# Mutating a minibinder against a DUF4262 protein

The target is a DUF4262 domain-containing protein from Gammaproteobacteria: MSDVMGKVEDDIKKHGWHVLSVFSKDAPSFSYSIGFTETLDHPEIIMSGLDTSLMHSLINDIGQLIRNGQRFTNNQLSEEVIKGYPVKFSKISELNKEEYLRAAVSIYSIEKFDALQCIWPDKEGKFQEESNTAQEVLS

The starting binder has 64 residues: MLYVREEDDGTIVVEDEDGNPLVRARLDGDEEVFEIPSDSDDDVEWQALLKAHVALRRIRRARQ

Computed backbone of the complex, before any changes:
Amino acid sequence: MSDVMGKVEDDIKKHGWHVLSVFSKDAPSFSYSIGFTETLDHPEIIMSGLDTSLMHSLINDIGQLIRNGQRFTNNQLSEEVIKGYPVKFSKISELNKEEYLRAAVSIYSIEKFDALQCIWPDKEGKFQEESNTAQEVLS
Amino acid sequence: MLYVREEDDGTIVVEDEDGNPLVRARLDGDEEVFEIPSDSDDDVEWQALLKAHVALRRIRRARQ
Repeated sequence: MSDVMGKVEDDIKKHGWHVLSVFSKDAPSFSYSIGFTETLDHPEIIMSGLDTSLMHSLINDIGQLIRNGQRFTNNQLSEEVIKGYPVKFSKISELNKEEYLRAAVSIYSIEKFDALQCIWPDKEGKFQEESNTAQEVLS
Repeated sequence: MLYVREEDDGTIVVEDEDGNPLVRARLDGDEEVFEIPSDSDDDVEWQALLKAHVALRRIRRARQ
């Protein structure tokens, strides 16, 4: 077992989940949770296109909201993650779970968890159809 | 690169690499108050605002 997977498992045991950040030269960086499924009975969360430390903080904030009783589902808007600005949650396909959430697939098997993308808006509160943000919206 | 600092009164300041303030944020009771210069670059301003939101949430939790 690699040191990365051991650290992930330790973080889940100690803190309830781990947030993994992935840098890419040809695409926006992304970050995702590992352990929401196990600890919170909730889909994992992935974000793209912001600074990785910021996405890490936002995913931790989402985890705390879920721990405190919030639930997020496909196509849901919420202003609880960024007060005053809606984020949108969108279900991730099985293909994109395997392509992007590789460590979660390794730990849980692809069929044992769901994932949602937290899609953030531009400064005017508009999403990809009406805006050009740097994030990669998955399907 | 954006830097987040906290003043003695709990005000959050998000600054650019040159030390210019981009966002100031504080709690006024239960209300979150943000001050943003009008001449900031939109992309830099947006990420600075998001960092300020995260920082204020931490302060709110610490007061509970």

The binder's helix lies against a hydrophobic patch that includes target Leu50, Leu54, Leu58, Ile82 and Tyr85, bordered by charged Asp51, Asp61, Lys83 and Lys123. All structures and binding effects here are computed rather than measured. Each mutant is compared with the parent sequence, the best design up to that point.

## Glutamate 32 to aspartate

What does shortening this acidic strand residue do? The mutant is predicted to bind better and becomes the parent sequence. Both side chains only graze target Lys83, so the contacts do not explain the gain.

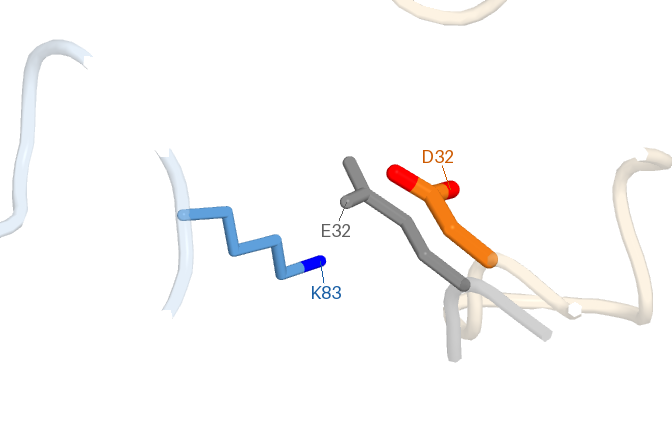
Glutamate 32 to aspartate, with the old side chain gray, the new one orange and target Lys83 blue. Here and below, any dashes link polar atoms that lie close in one sampled model; a bond that most other predictions lack is treated as absent in the text.

## Tryptophan 46 to isoleucine

Can a branched hydrophobic residue replace this ring on the helix? The mutation is predicted to be harmful and is dropped. Trp46 rests against target Tyr85 and Trp120 through Lys123, hydrogen-bonding to the Pro121 backbone. Ile46, smaller and without a side-chain donor, loses Tyr85 and Pro121, which probably explains the cost.

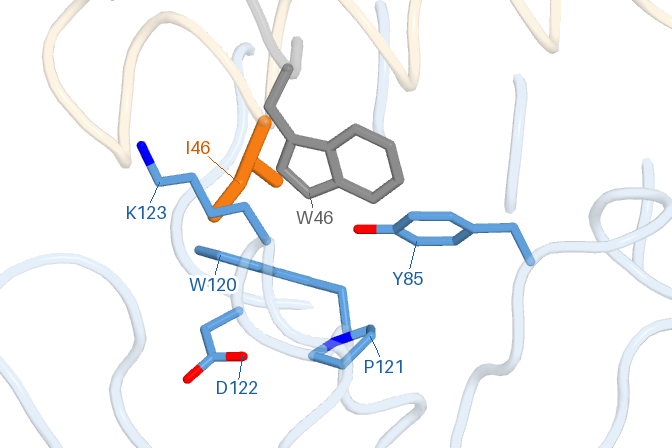
Tryptophan 46 to isoleucine, with target Tyr85 and Trp120 through Lys123.

## Isoleucine 36 to proline

How does proline fare in this strand? It is predicted to be harmless but no real help, so Ile36 stays. Neither residue keeps contact with the target.

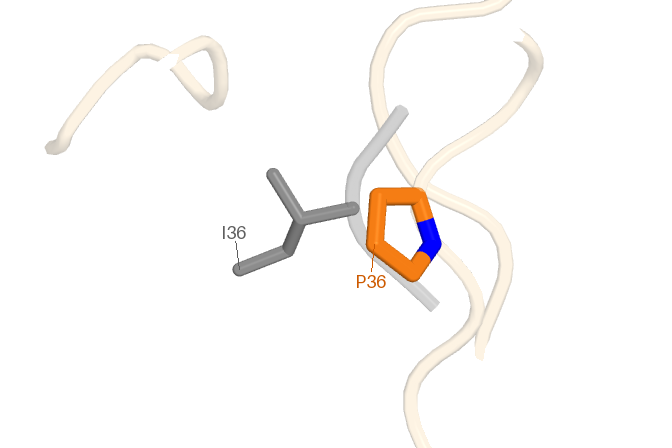
Isoleucine 36 to proline, with no target residue nearby.

## Aspartate 30 to tyrosine and valine 54 to asparagine

What follows from an aromatic loop residue and a polar helix residue? A large predicted loss rules the pair out, and the mutant cannot be placed reliably. In the parent sequence, Asp30 grazes target Lys83 and Val54 sits against target Ser57 and Leu58. Burying an amide beside leucine may be costly, but neither mutation is tested alone.

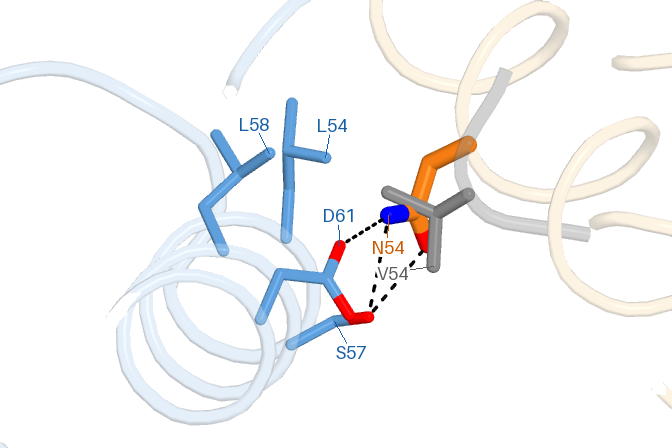
Valine 54 to asparagine, with target Leu54, Ser57, Leu58 and Asp61.

## Serine 40 to glutamate and arginine 57 to tyrosine

Do these shifts toward negative charge help? The mutant is predicted to bind far worse and is discarded, its position on the target uncertain. Binder Ser40 has no lasting contact, whereas Arg57 forms a salt bridge with target Asp61 and hydrogen-bonds to the Glu80 and Val81 backbone. Losing that network is the likelier cause.

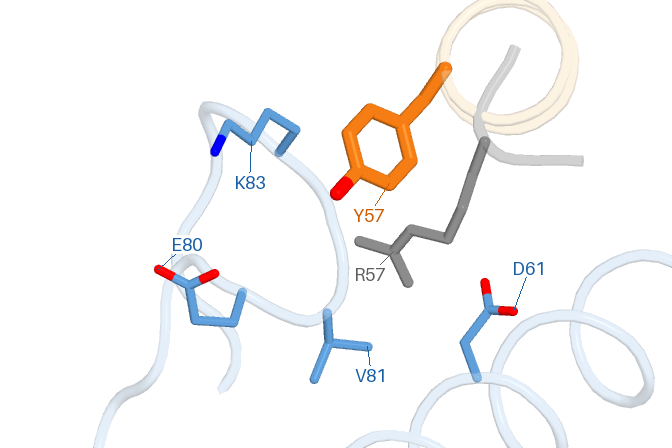
Arginine 57 to tyrosine, with target Asp61, Glu80, Val81 and Lys83.

## Tryptophan 46 to tyrosine and arginine 58 to serine

What if both helix residues shrink? The result is a predicted loss, so the parent sequence stands. No dependable complex emerges, but the mutations remove both the indole that bonds to target Pro121 and an arginine that engages target Asp61 and the Ser57 backbone. Either could matter.

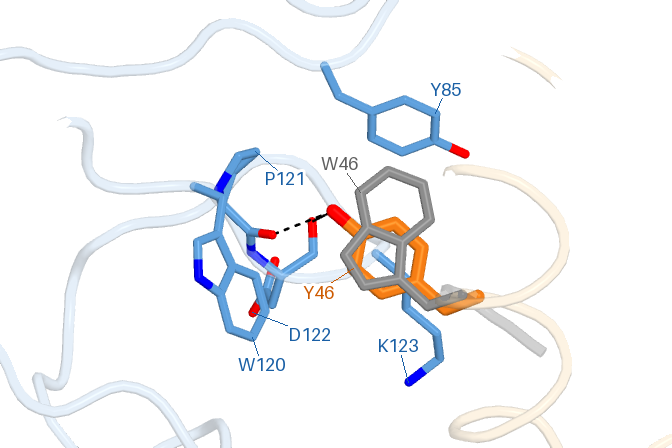
Tryptophan 46 to tyrosine, with target Tyr85 and Trp120 through Lys123.

## Lysine 51 to phenylalanine

Is a charge worth trading for a ring here? The trade is predicted to be helpful and is kept. Binder Lys51 forms a salt bridge with target Asp51 and touches Leu54. Phe51 lies against both, and binder Asp32 gains a salt bridge to target Lys83. Covering the leucine may be worth more than the old ion pair, for which water competes.

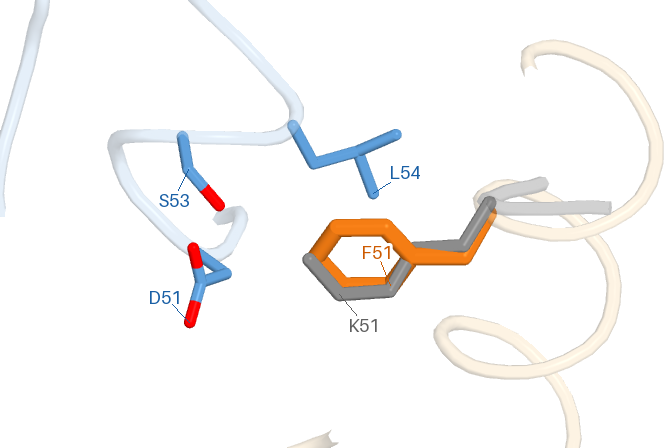
Lysine 51 to phenylalanine, with target Asp51, Ser53 and Leu54.

## Tryptophan 46 to tyrosine and glutamine 47 to phenylalanine

Do these neighboring rings suit the site? They bring a large predicted loss and are dropped. Binder Gln47 normally touches target Leu50 and hydrogen-bonds to the Asp51 backbone. Phenylalanine cannot make that bond, which may compound the loss of Trp46, though the mutant's modelled placement is too uncertain to tell.

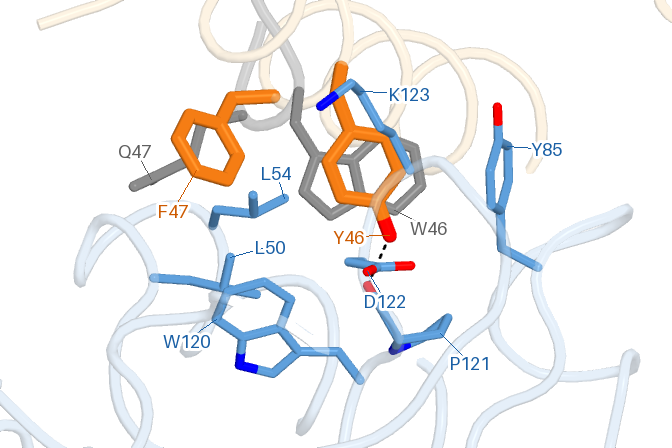
Tryptophan 46 to tyrosine and glutamine 47 to phenylalanine, with target residues including Leu50, Tyr85 and Pro121.

## Alanine 55 to glycine and isoleucine 59 to leucine

What do two modest helix changes do? Together they give a predicted gain and are carried forward. Neither position holds a target contact before or after. Binder Glu45 picks up a salt bridge to target Lys123, so the effect may be indirect.

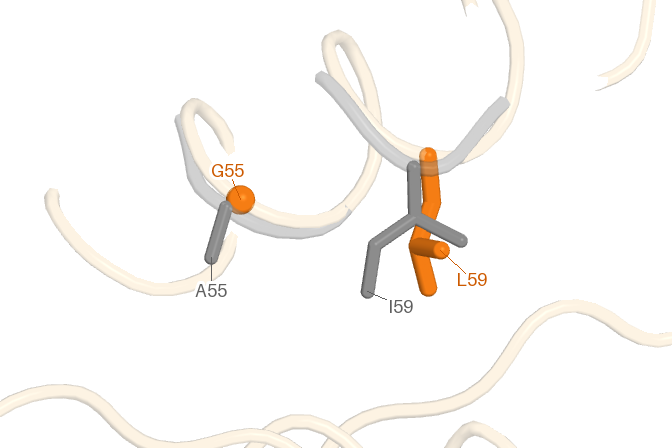
Alanine 55 to glycine and isoleucine 59 to leucine, with no target residue nearby.

## Aspartate 32 to glutamate and tryptophan 46 to leucine

How does restoring glutamate combine with a leucine on the helix? The mutant is predicted to bind far worse and is set aside. Glu32 loses the salt bridge to target Lys83, while Leu46 keeps target Tyr85 and Trp120 but gives up Pro121 through Lys123. Binder Asp30 also loses its backbone hydrogen bond to Lys83. Both mutations plausibly contribute.

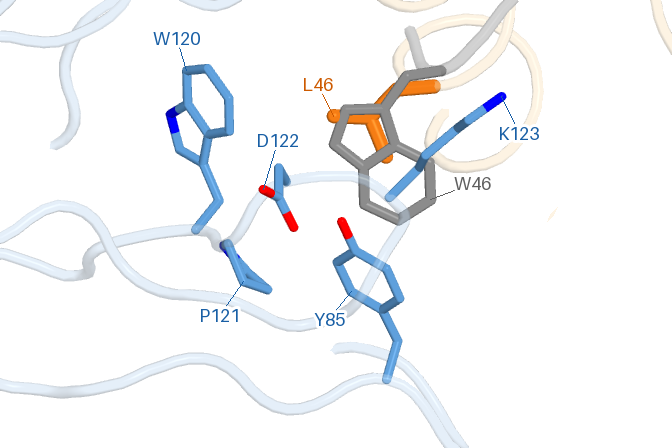
Tryptophan 46 to leucine, with target Tyr85 and Trp120 through Lys123.

## Glutamine 47 to asparagine

Does a shorter amide serve as well? It is predicted to be harmful, so Gln47 stays. Asn47 only brushes target Leu50, Asp51 and Leu54, and the hydrogen bond to the Asp51 backbone disappears. Reach seems to matter as well as chemistry.

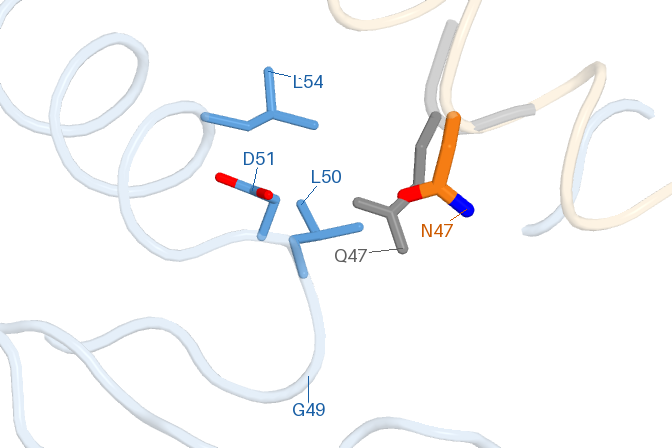
Glutamine 47 to asparagine, with target Gly49, Leu50, Asp51 and Leu54.

## Glutamine 47 to isoleucine and arginine 57 to asparagine

What happens when one position loses an amide and another gains one? Binding is predicted to worsen, and neither mutation is kept. Ile47 lacks the bond to target Asp51. Asn57 hydrogen-bonds to target Asp61 but loses the salt bridge and the bonds to Glu80 and Val81. The cost may come from either end.

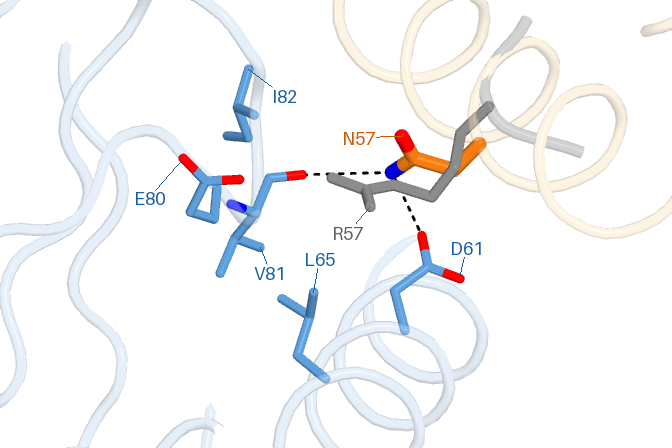
Arginine 57 to asparagine, with target Asp61, Leu65 and Glu80 through Ile82.

## Asparagine 20 to arginine

Does a positive charge in this loop matter? The mutant is predicted to bind better and becomes the parent sequence. Neither residue steadily touches the target, so contacts offer no explanation. Long-range attraction to the acidic target is one possibility.

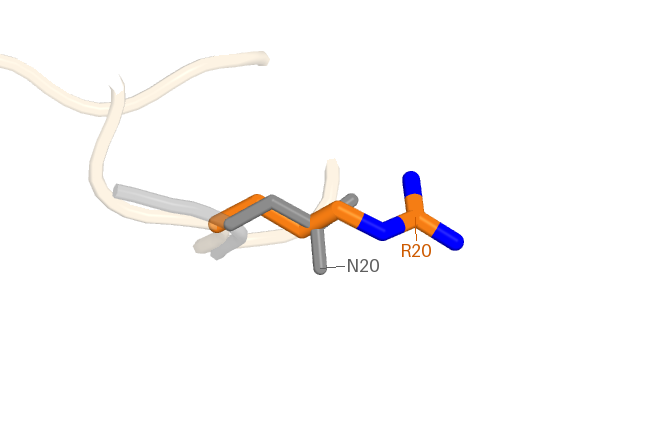
Asparagine 20 to arginine, with no target residue nearby.

## Glutamine 47 to tyrosine

Can a ring with a hydroxyl stand in for the amide? The predicted loss is large, and Gln47 remains. The mutant has no trustworthy placement. Tyrosine probably cannot reproduce glutamine's fit against target Leu50 and the Asp51 backbone.

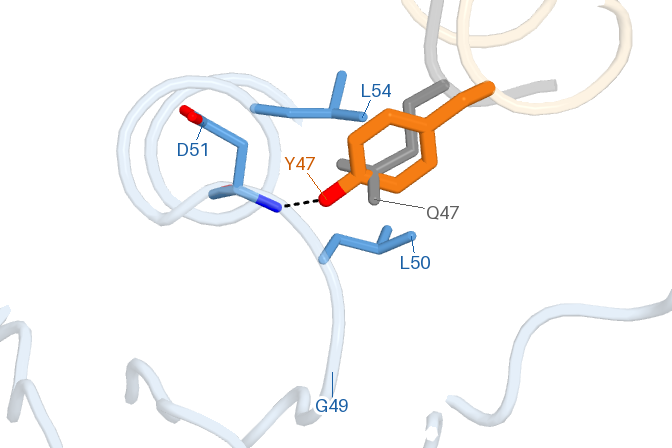
Glutamine 47 to tyrosine, with target Gly49, Leu50, Asp51 and Leu54.

## Glutamine 47 to tyrosine, phenylalanine 51 to leucine and arginine 57 to tryptophan

How does a more hydrophobic helix face fare? It is predicted to bind far worse and is dropped, with its contacts unresolved. Tyr47 alone already gives a large predicted loss. Any added cost of removing the ring beside target Leu54, or the salt bridge to target Asp61, cannot be separated out.

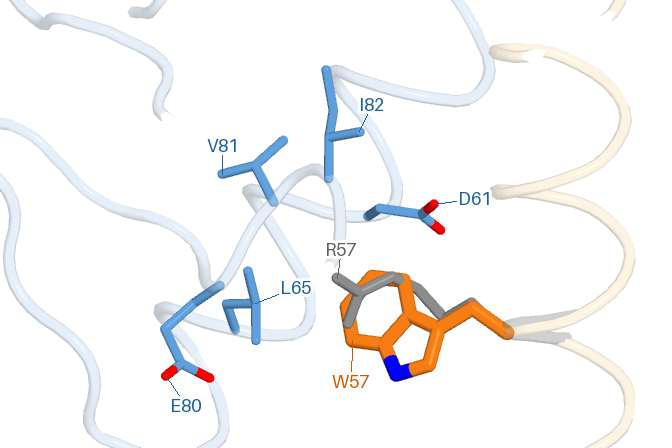
Arginine 57 to tryptophan, overlaid on the parent sequence's pose, with target Asp61, Leu65 and Glu80 through Ile82.

## Proline 37 to valine, aspartate 43 to serine and histidine 53 to serine

What comes of a loop valine and two helix serines? The trio is predicted to be helpful and is retained. Binder positions 37 and 43 stay clear of the target. His53 leans on target Ile82 and Tyr85, whereas Ser53 only skims Lys83. Binder Trp46 and Leu50 lose some packing, but binder Leu2 gains contact and a backbone hydrogen bond with target Asp51. The binder may settle differently, and no single mutation can take the credit.

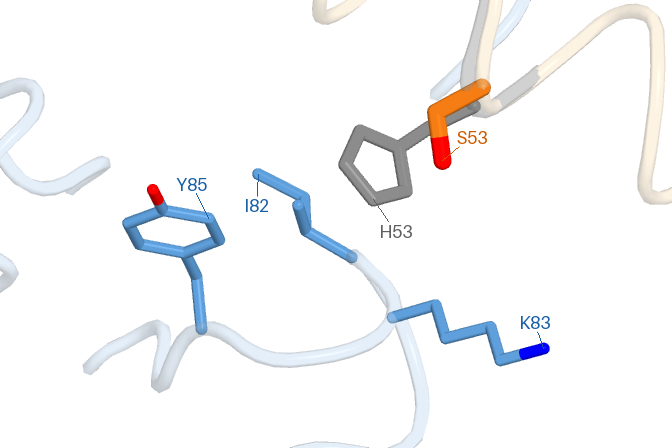
Histidine 53 to serine, with target Ile82, Lys83 and Tyr85.

## Leucine 50 to isoleucine

Does moving a side-chain branch make a difference? It yields a predicted gain and joins the parent sequence. Binder Ile50 keeps leucine's contacts with target Leu54 and Ile82 and adds Leu58, suggesting a closer fit to the hydrophobic patch. Binder Met1 also reaches target Ser53, while Asp32 loses some contact with target Lys83.

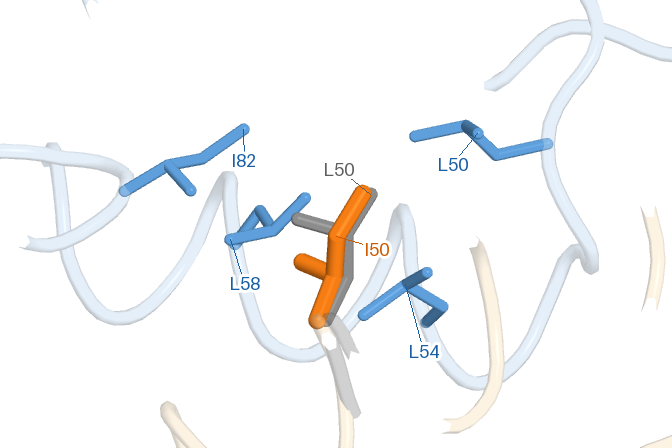
Leucine 50 to isoleucine, with target Leu50, Leu54, Leu58 and Ile82.

## Tryptophan 46 to aspartate

Could an acid work at this position? It is predicted to be very harmful and is rejected, leaving no reliable model of the complex. Although target Lys123 is nearby, aspartate presumably cannot replace the ring's broad surface or donate its hydrogen bond to target Pro121.

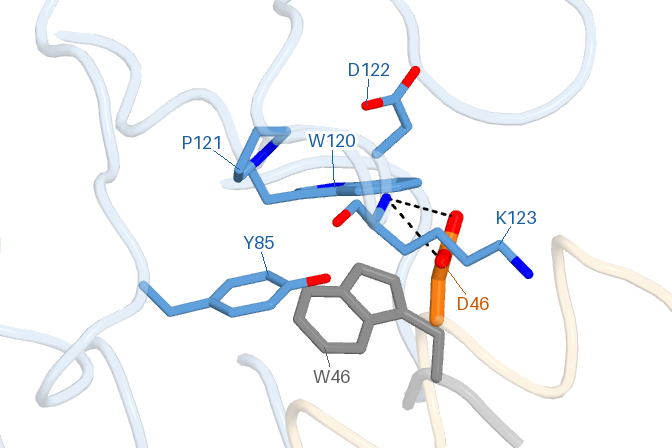
Tryptophan 46 to aspartate, with target Tyr85 and Trp120 through Lys123.

## Tryptophan 46 to isoleucine in the updated parent sequence

Does isoleucine fare differently in this background? The predicted loss is now large, and Trp46 stays. Giving up the ring's packing and its bond to target Pro121 is again the likely cause. Without a credible placement, contacts cannot explain why the penalty grows.

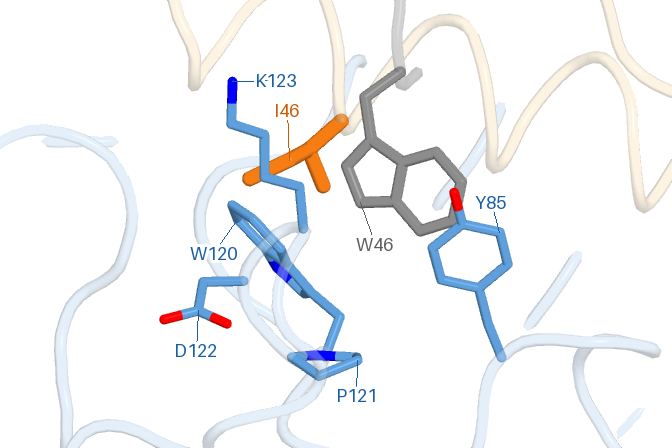
Tryptophan 46 to isoleucine, with target Tyr85 and Trp120 through Lys123.

## What this target wants from a binder

The best design is the leucine 50 to isoleucine mutant: MLYVREEDDGTIVVEDEDGRPLVRARLDGDEDVFEIVSDSDDSVEWQALIFASVGLRRLRRARQ

It carries Arg20, Asp32, Val37, Ser43, Ile50, Phe51, Ser53, Gly55 and Leu59. It is predicted to bind far better than the starting binder, with a confidently modelled interface.

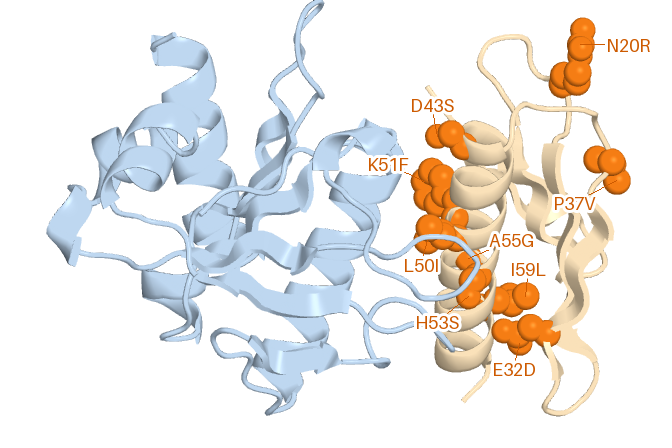
The final complex, with the target pale blue, the binder pale orange and side chains that differ from the start as orange spheres.

The predictions favor a helix with a hydrophobic center: Ile50 against target Leu54, Leu58 and Ile82, and aromatic Phe51 over target Ser53 and Leu54. Beside it, they favor side chains that hydrogen-bond to the target's backbone, with the large ring of Trp46 reaching Pro121 and the long amide of Gln47 reaching Asp51. Complementary charges complete the modelled interface, as binder Arg57 and Arg58 pair with target Asp61, and binder Asp32 with target Lys83.

The predictions argue most directly against shrinking binder Trp46, and against shortening Gln47 or making it aromatic. They also favor keeping binder Val54, Arg57 and Arg58, though these are only ever replaced alongside other mutations.